The target is the molybdopterin synthase sulfur carrier subunit from Flavobacteriaceae.

Target sequence: MAVIKYFGAIAEVTNCNEEQIEVSDLKVSDCLELLNEKYNLNTIDVSVALNQNLVDRESTIKLSDNDEIALLPPFAGG

Starting minibinder sequence: SNPGQIPISKDQLRAGIRVLQRYEAELKYLLKNKAKSSATRRRLRQKIQNAKDFREFLEKIVAVVLAQ

None of these binders has been made or tested, and all structures and binding effects are predictions.

The first mutant carries L58P in the binder's second helix, where Leu58 rests against target Phe75. When it comes to this mutation, predicted binding gets far worse, and the starting design remains the template. The mutant cannot be placed reliably on the target. Proline lacks a backbone amide hydrogen and probably distorts the helix that presents much of the binding surface.

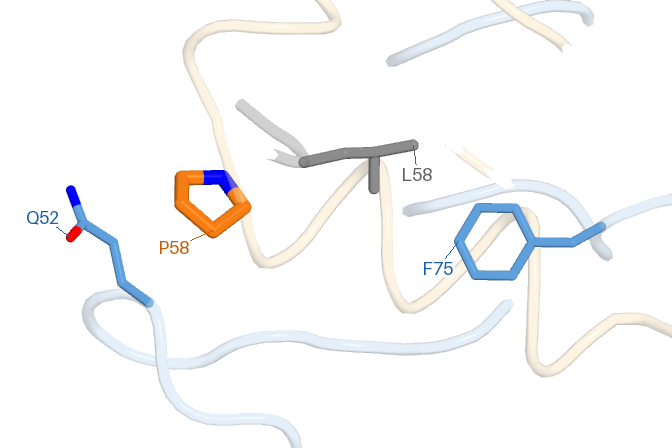
L58P is laid onto the template's pose near target Gln52 and Phe75, with the old side chain gray, the new one orange and target residues blue. Throughout, dashed lines are the polar contacts of just the one model drawn; the discussion ignores those that don't recur across predictions.

V19R replaces a valine in the first helix that has no consistent contact with the target. In its presence, predicted binding appears enhanced, and this mutant becomes the template. Arg19 donates a hydrogen bond to the backbone of target Phe75, which a short nonpolar side chain cannot do. This apparently outweighs two lost contacts, from binder Asn50 to target Gly8 and from binder Ile61 to target Leu54.

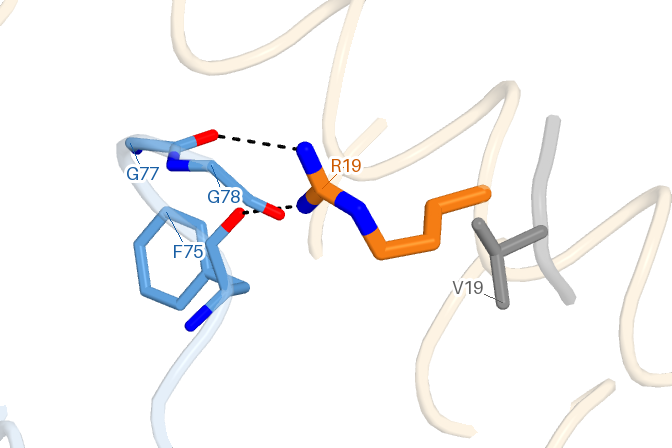
V19R is shown with target Phe75, Gly77 and Gly78.

K60H changes a second-helix lysine that only grazes target Gln52. The modelled interaction loses strength against the template. Yet His60 packs against Gln52 and hydrogen-bonds to it, while binder Asn50 gains contacts with target Tyr6, Phe7 and Gly8. These added contacts do not explain the decline.

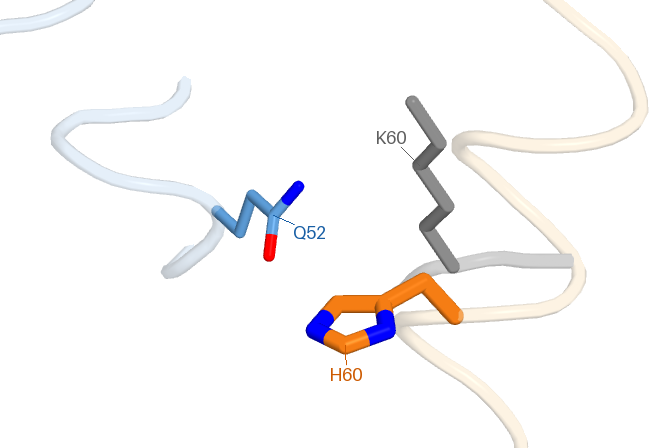
K60H is shown with target Gln52.

Earlier in the same helix, K47R exchanges the lysine that forms a salt bridge with target Glu12. The mutation seems to leave predicted affinity intact, and the template keeps its lysine. Arginine makes the same bridge, suggesting that the positive charge matters more than the group that carries it.

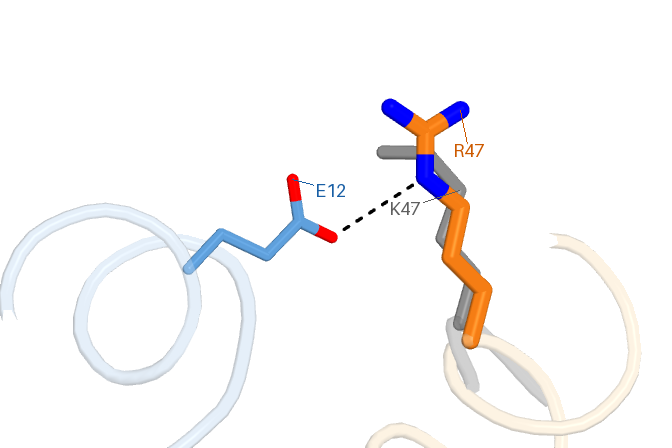
K47R is shown with target Glu12.

The next change is Q12Y, at a first-helix glutamine that brushes target Phe75 and Ala76. The binder's computed hold is neither tighter nor looser, and Gln12 stays. Tyrosine lies against both residues and hydrogen-bonds to the Ala76 backbone, and binder Ile61 regains contact with target Leu54. The extra contacts bring no evident benefit.

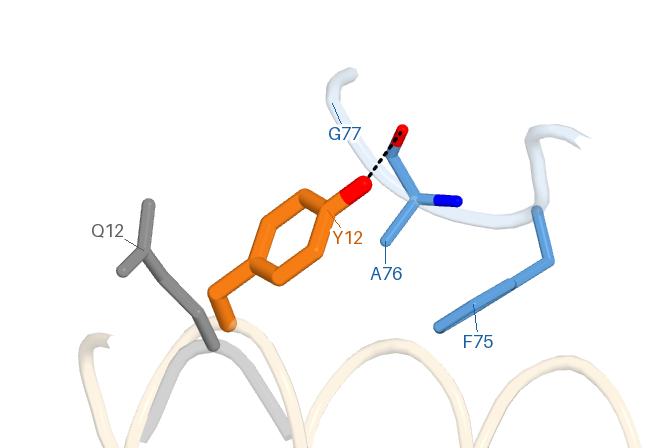
Q12Y is shown with target Phe75, Ala76 and Gly77.

F57L alters a second-helix phenylalanine that contacts target Phe7, Ala49, Gln52, Ala70 and Leu72. With this mutation, predicted binding gets better, and Leu57 joins Arg19 in the template. Leucine touches only Phe7 and Gln52, and binder Ile6 loses contact with target Asp56. However, binder Asn50 now packs against target Phe7 and hydrogen-bonds to the backbone of Tyr6 and Gly8. The smaller side chain may let the helix settle more comfortably, although the same Asn50 contacts appear with K60H and cannot be the whole explanation.

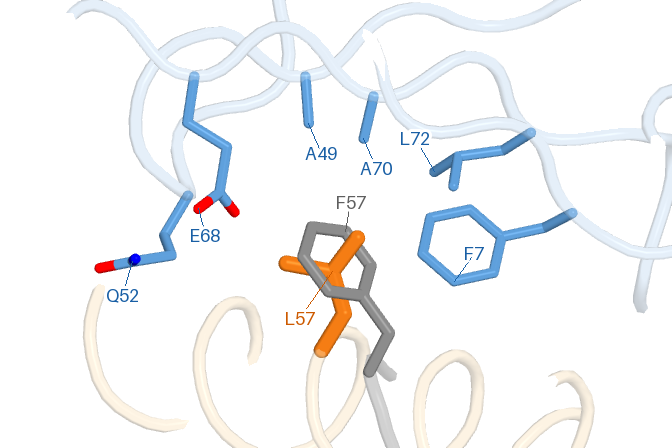
F57L is shown with target Phe7, Ala49, Gln52, Ala70 and Leu72.

N50T replaces that second-helix asparagine, which bonds to the backbone of target Tyr6 and Gly8, touches Phe7, and both packs against and bonds to Asn17. In the presence of threonine, predicted binding appears greatly diminished. Thr50 keeps only a glancing contact with Asn17. Binder Ile8 picks up target Ser47, but binder Leu13 and Leu57 part from target Phe75 and Gln52, respectively. A short, branched alcohol probably cannot reproduce the donor and acceptor geometry of the amide.

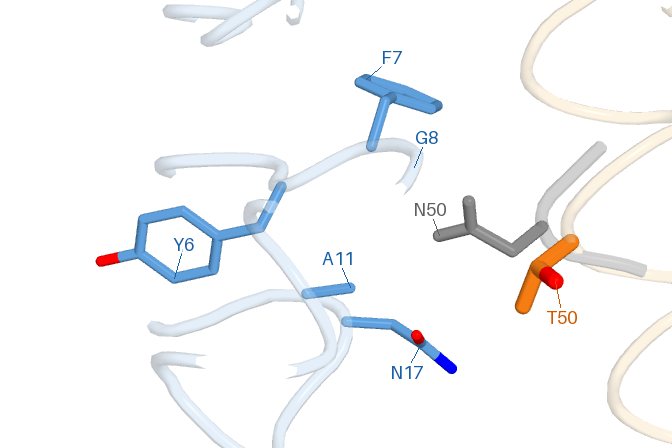
N50T is shown with target Tyr6, Phe7, Gly8 and Asn17.

L58I substitutes an isomer for the binder leucine that leans on target Phe75. The interaction made by this mutant is predicted to be weaker than the template's. Isoleucine still touches Phe75, so no lost partner accounts for the result. Branching next to the backbone may suit the helix less well or alter the fit against the ring.

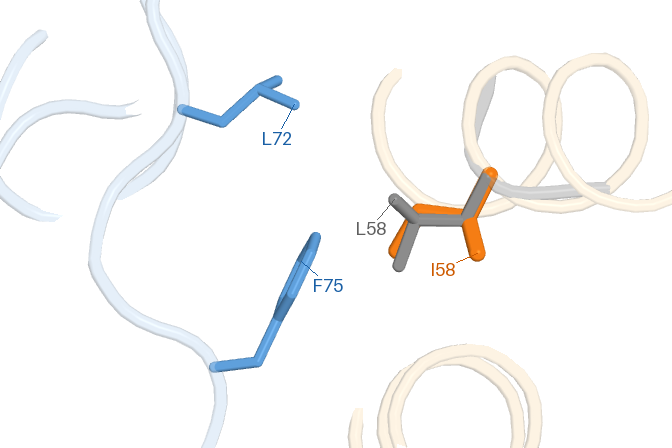
L58I is shown with target Leu72 and Phe75.

N50S puts serine in place of the asparagine that engages target Tyr6, Phe7, Gly8 and Asn17. This seems to diminish predicted affinity sharply. Ser50 scarcely reaches Asn17, and target Gln52 now meets binder Val64 instead of Leu57. Since serine is unbranched, the likely fault it shares with threonine is the loss of the amide's hydrogen bonds.

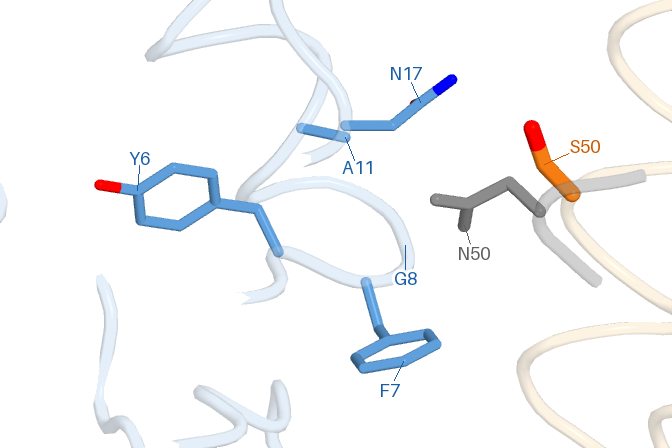
N50S is shown with target Tyr6, Phe7, Gly8 and Asn17.

Toward the end of the second helix, I61Q changes an isoleucine that sits against target Gln52 and Leu54. The expected effect is a looser hold. Gln61 hydrogen-bonds to the Gln52 backbone and touches target Asn53 and Leu54. Nearby packing shifts: binder Ile8 leaves Leu54, and binder Leu57 trades target Phe7 and Gln52 for Ala49 and Leu72. The new bond may not repay the cost of stripping water from a polar group beside a hydrophobic surface.

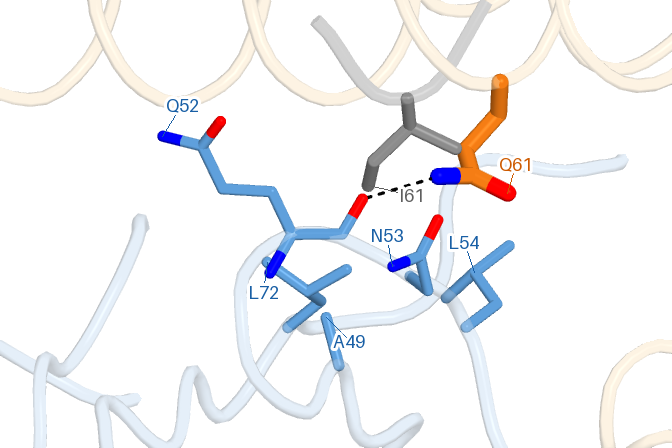
I61Q is shown with target Ala49, Gln52, Asn53, Leu54 and Leu72.

F54M replaces the second-helix ring that nestles among target Phe7, Leu72, Pro73 and Phe75. Here predicted binding stays about where it was, and the template retains Phe54. Methionine reaches the same partners, which suggests that this patch needs hydrophobic bulk but not necessarily an aromatic ring.

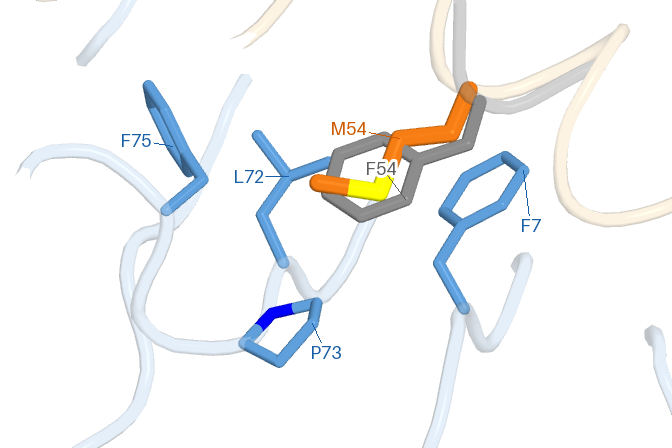
F54M is shown with target Phe7, Leu72, Pro73 and Phe75.

N50Y introduces an aromatic side chain where the binder's asparagine bonds to target Tyr6, Gly8 and Asn17. In its presence, modelled binding appears much reduced. Tyr50 lies against target Ala11 and Glu12 and makes none of the original hydrogen bonds. The ring is probably too large for the space that the amide occupies.

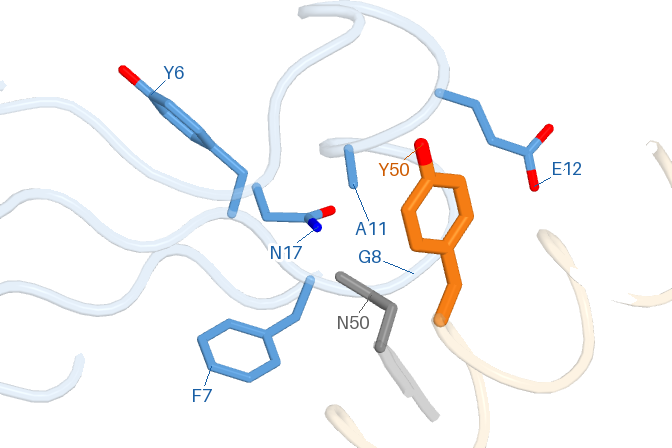
N50Y is shown with target Tyr6, Gly8, Ala11, Glu12 and Asn17.

I61M exchanges the binder isoleucine beside target Gln52 and Leu54 for methionine. The predicted interaction gains strength over the template, and the mutation is carried forward with V19R and F57L. Met61 keeps both partners, while new contacts form in the binder's N-terminal loop. There Gly4 and Ile6 make backbone-to-backbone hydrogen bonds with target Asp56 and Leu54, respectively, and binder Gln5 meets target Asn53. A flexible, unbranched hydrophobic side chain may allow this loop to lie closer along the target.

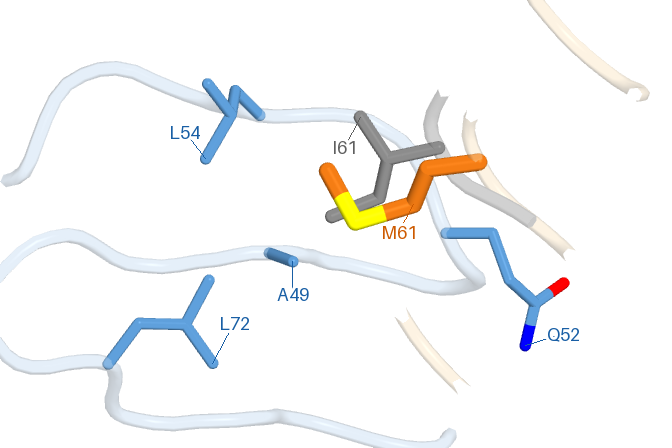
I61M is shown with target Ala49, Gln52, Leu54 and Leu72.

M61N then replaces this methionine, which covers target Gln52 and Leu54, with a short amide. The mutation seems to lower computed affinity. Asn61 hydrogen-bonds to the backbone of both residues, but the binder's loop loses its newly formed contacts. Asparagine may compete with the loop for the Leu54 backbone, and like glutamine it offers less nonpolar surface.

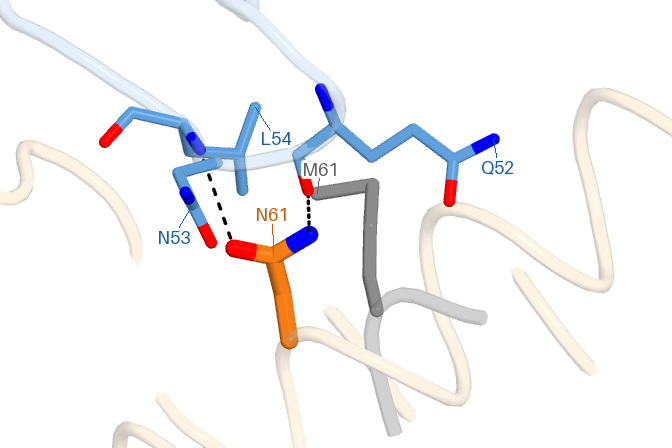
M61N is shown with target Gln52, Asn53 and Leu54.

The neighbouring change K60N removes the lysine that lightly touches target Gln52. The binder's predicted hold becomes looser. Asn60 packs more fully against Gln52, and binder Asp53 and Leu57 gain contact with target Phe7 and Leu72, respectively, so the contacts again offer no explanation. Both asparagine and histidine give up lysine's dependable positive charge and favor a helix less, and either property could matter.

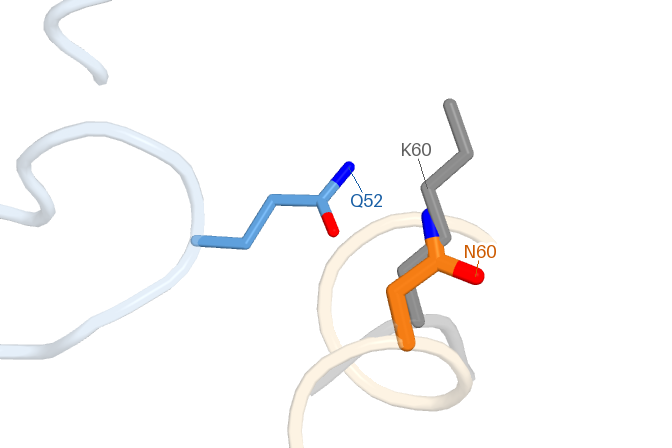
K60N is shown with target Gln52.

In the binder's N-terminal loop, I8M changes an isoleucine that spans target Leu54 and Phe75. As for predicted binding, it remains about the same, and Ile8 stays in the template. Methionine keeps Leu54 and exchanges Phe75 for target Asn53, so this position seems to tolerate more than one hydrophobic shape.

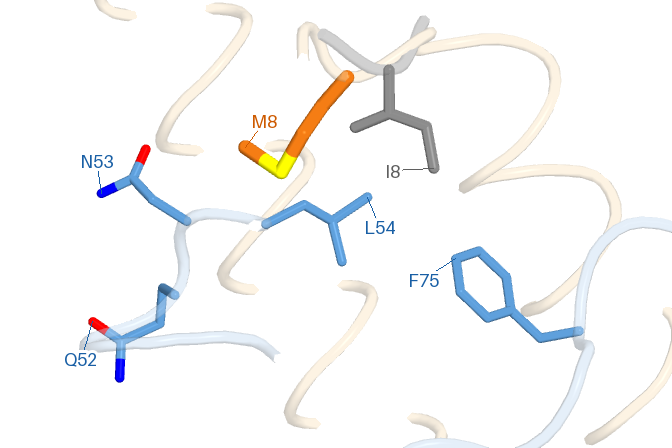
I8M is shown with target Asn53, Leu54 and Phe75.

N50R places arginine where the binder's asparagine touches target Phe7 and bonds to Tyr6, Gly8 and Asn17. With arginine present, predicted binding appears diminished. Arg50 contacts only target Ala11. Although arginine is rich in hydrogen-bond donors, its length probably carries them past the groups that asparagine reaches.

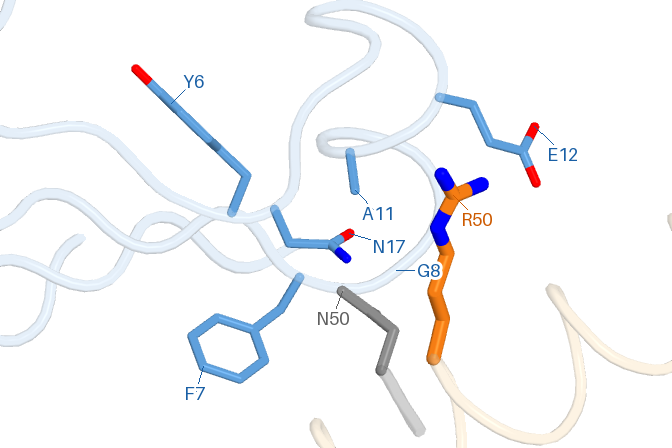
N50R is shown with target Tyr6, Phe7, Gly8, Ala11 and Asn17.

P3V alters a loop proline near the binder's N-terminus that just skims the target's Ile61. The modelled interaction keeps about the strength of the template, and the mutation is not adopted. Valine makes the same marginal contact, as might be expected at the rim of an interface.

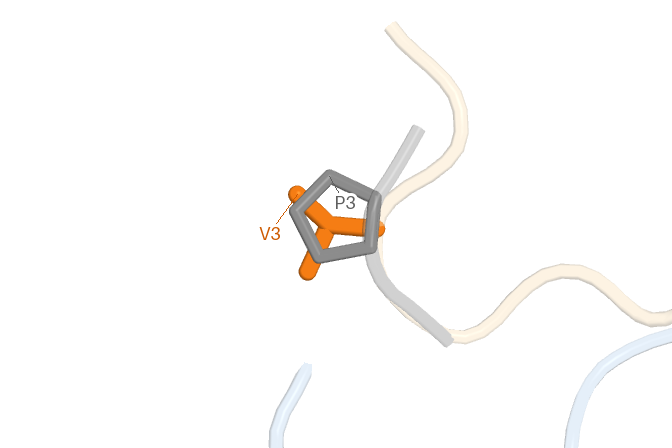
P3V is shown with no target residue close enough to be drawn.

The best design in the series combines V19R, F57L and I61M. Its interface is modelled with confidence, and it is predicted to bind far better than the starting design.

Final sequence: SNPGQIPISKDQLRAGIRRLQRYEAELKYLLKNKAKSSATRRRLRQKIQNAKDFRELLEKMVAVVLAQ

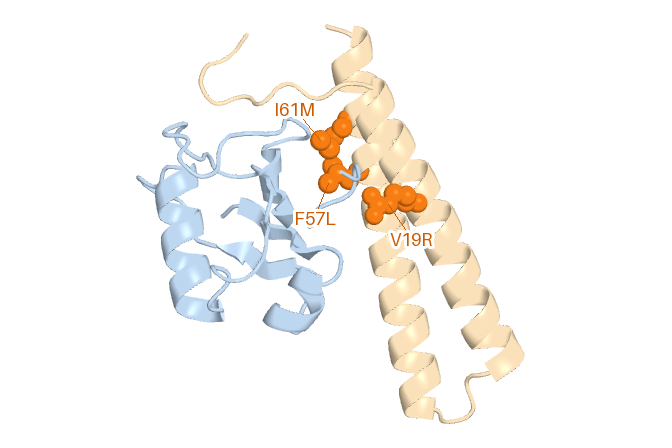
The final complex is shown with the target pale blue, the binder pale orange and the side chains changed by V19R, F57L and I61M as orange spheres.

The predictions favor a binder that sets a precise polar anchor beside a broad hydrophobic contact. The anchor is binder Asn50, which bonds to target Asn17 and to the backbone of Tyr6 and Gly8. Serine, threonine, tyrosine and arginine all fail to replace it. The target's hydrophobic surface around Phe7, Leu72, Pro73 and Phe75 is best met by phenylalanine or methionine at binder position 54 and leucines at 57 and 58, with binder Leu13 also covering Phe75. Target Leu54 pairs well with isoleucine or methionine at binder position 8 and with methionine at 61, the latter accompanied by backbone hydrogen bonds from the N-terminal loop.

Around this core, the models favor binder Arg19 reaching the backbone of target Phe75, lysine or arginine at 47 opposite target Glu12, and lysine at 60. Binder positions 3 and 12 tolerate the substitutions tried. The predictions argue against proline or isoleucine at 58, histidine or asparagine at 60, and polar amides at 61, even where the substitution adds a hydrogen bond.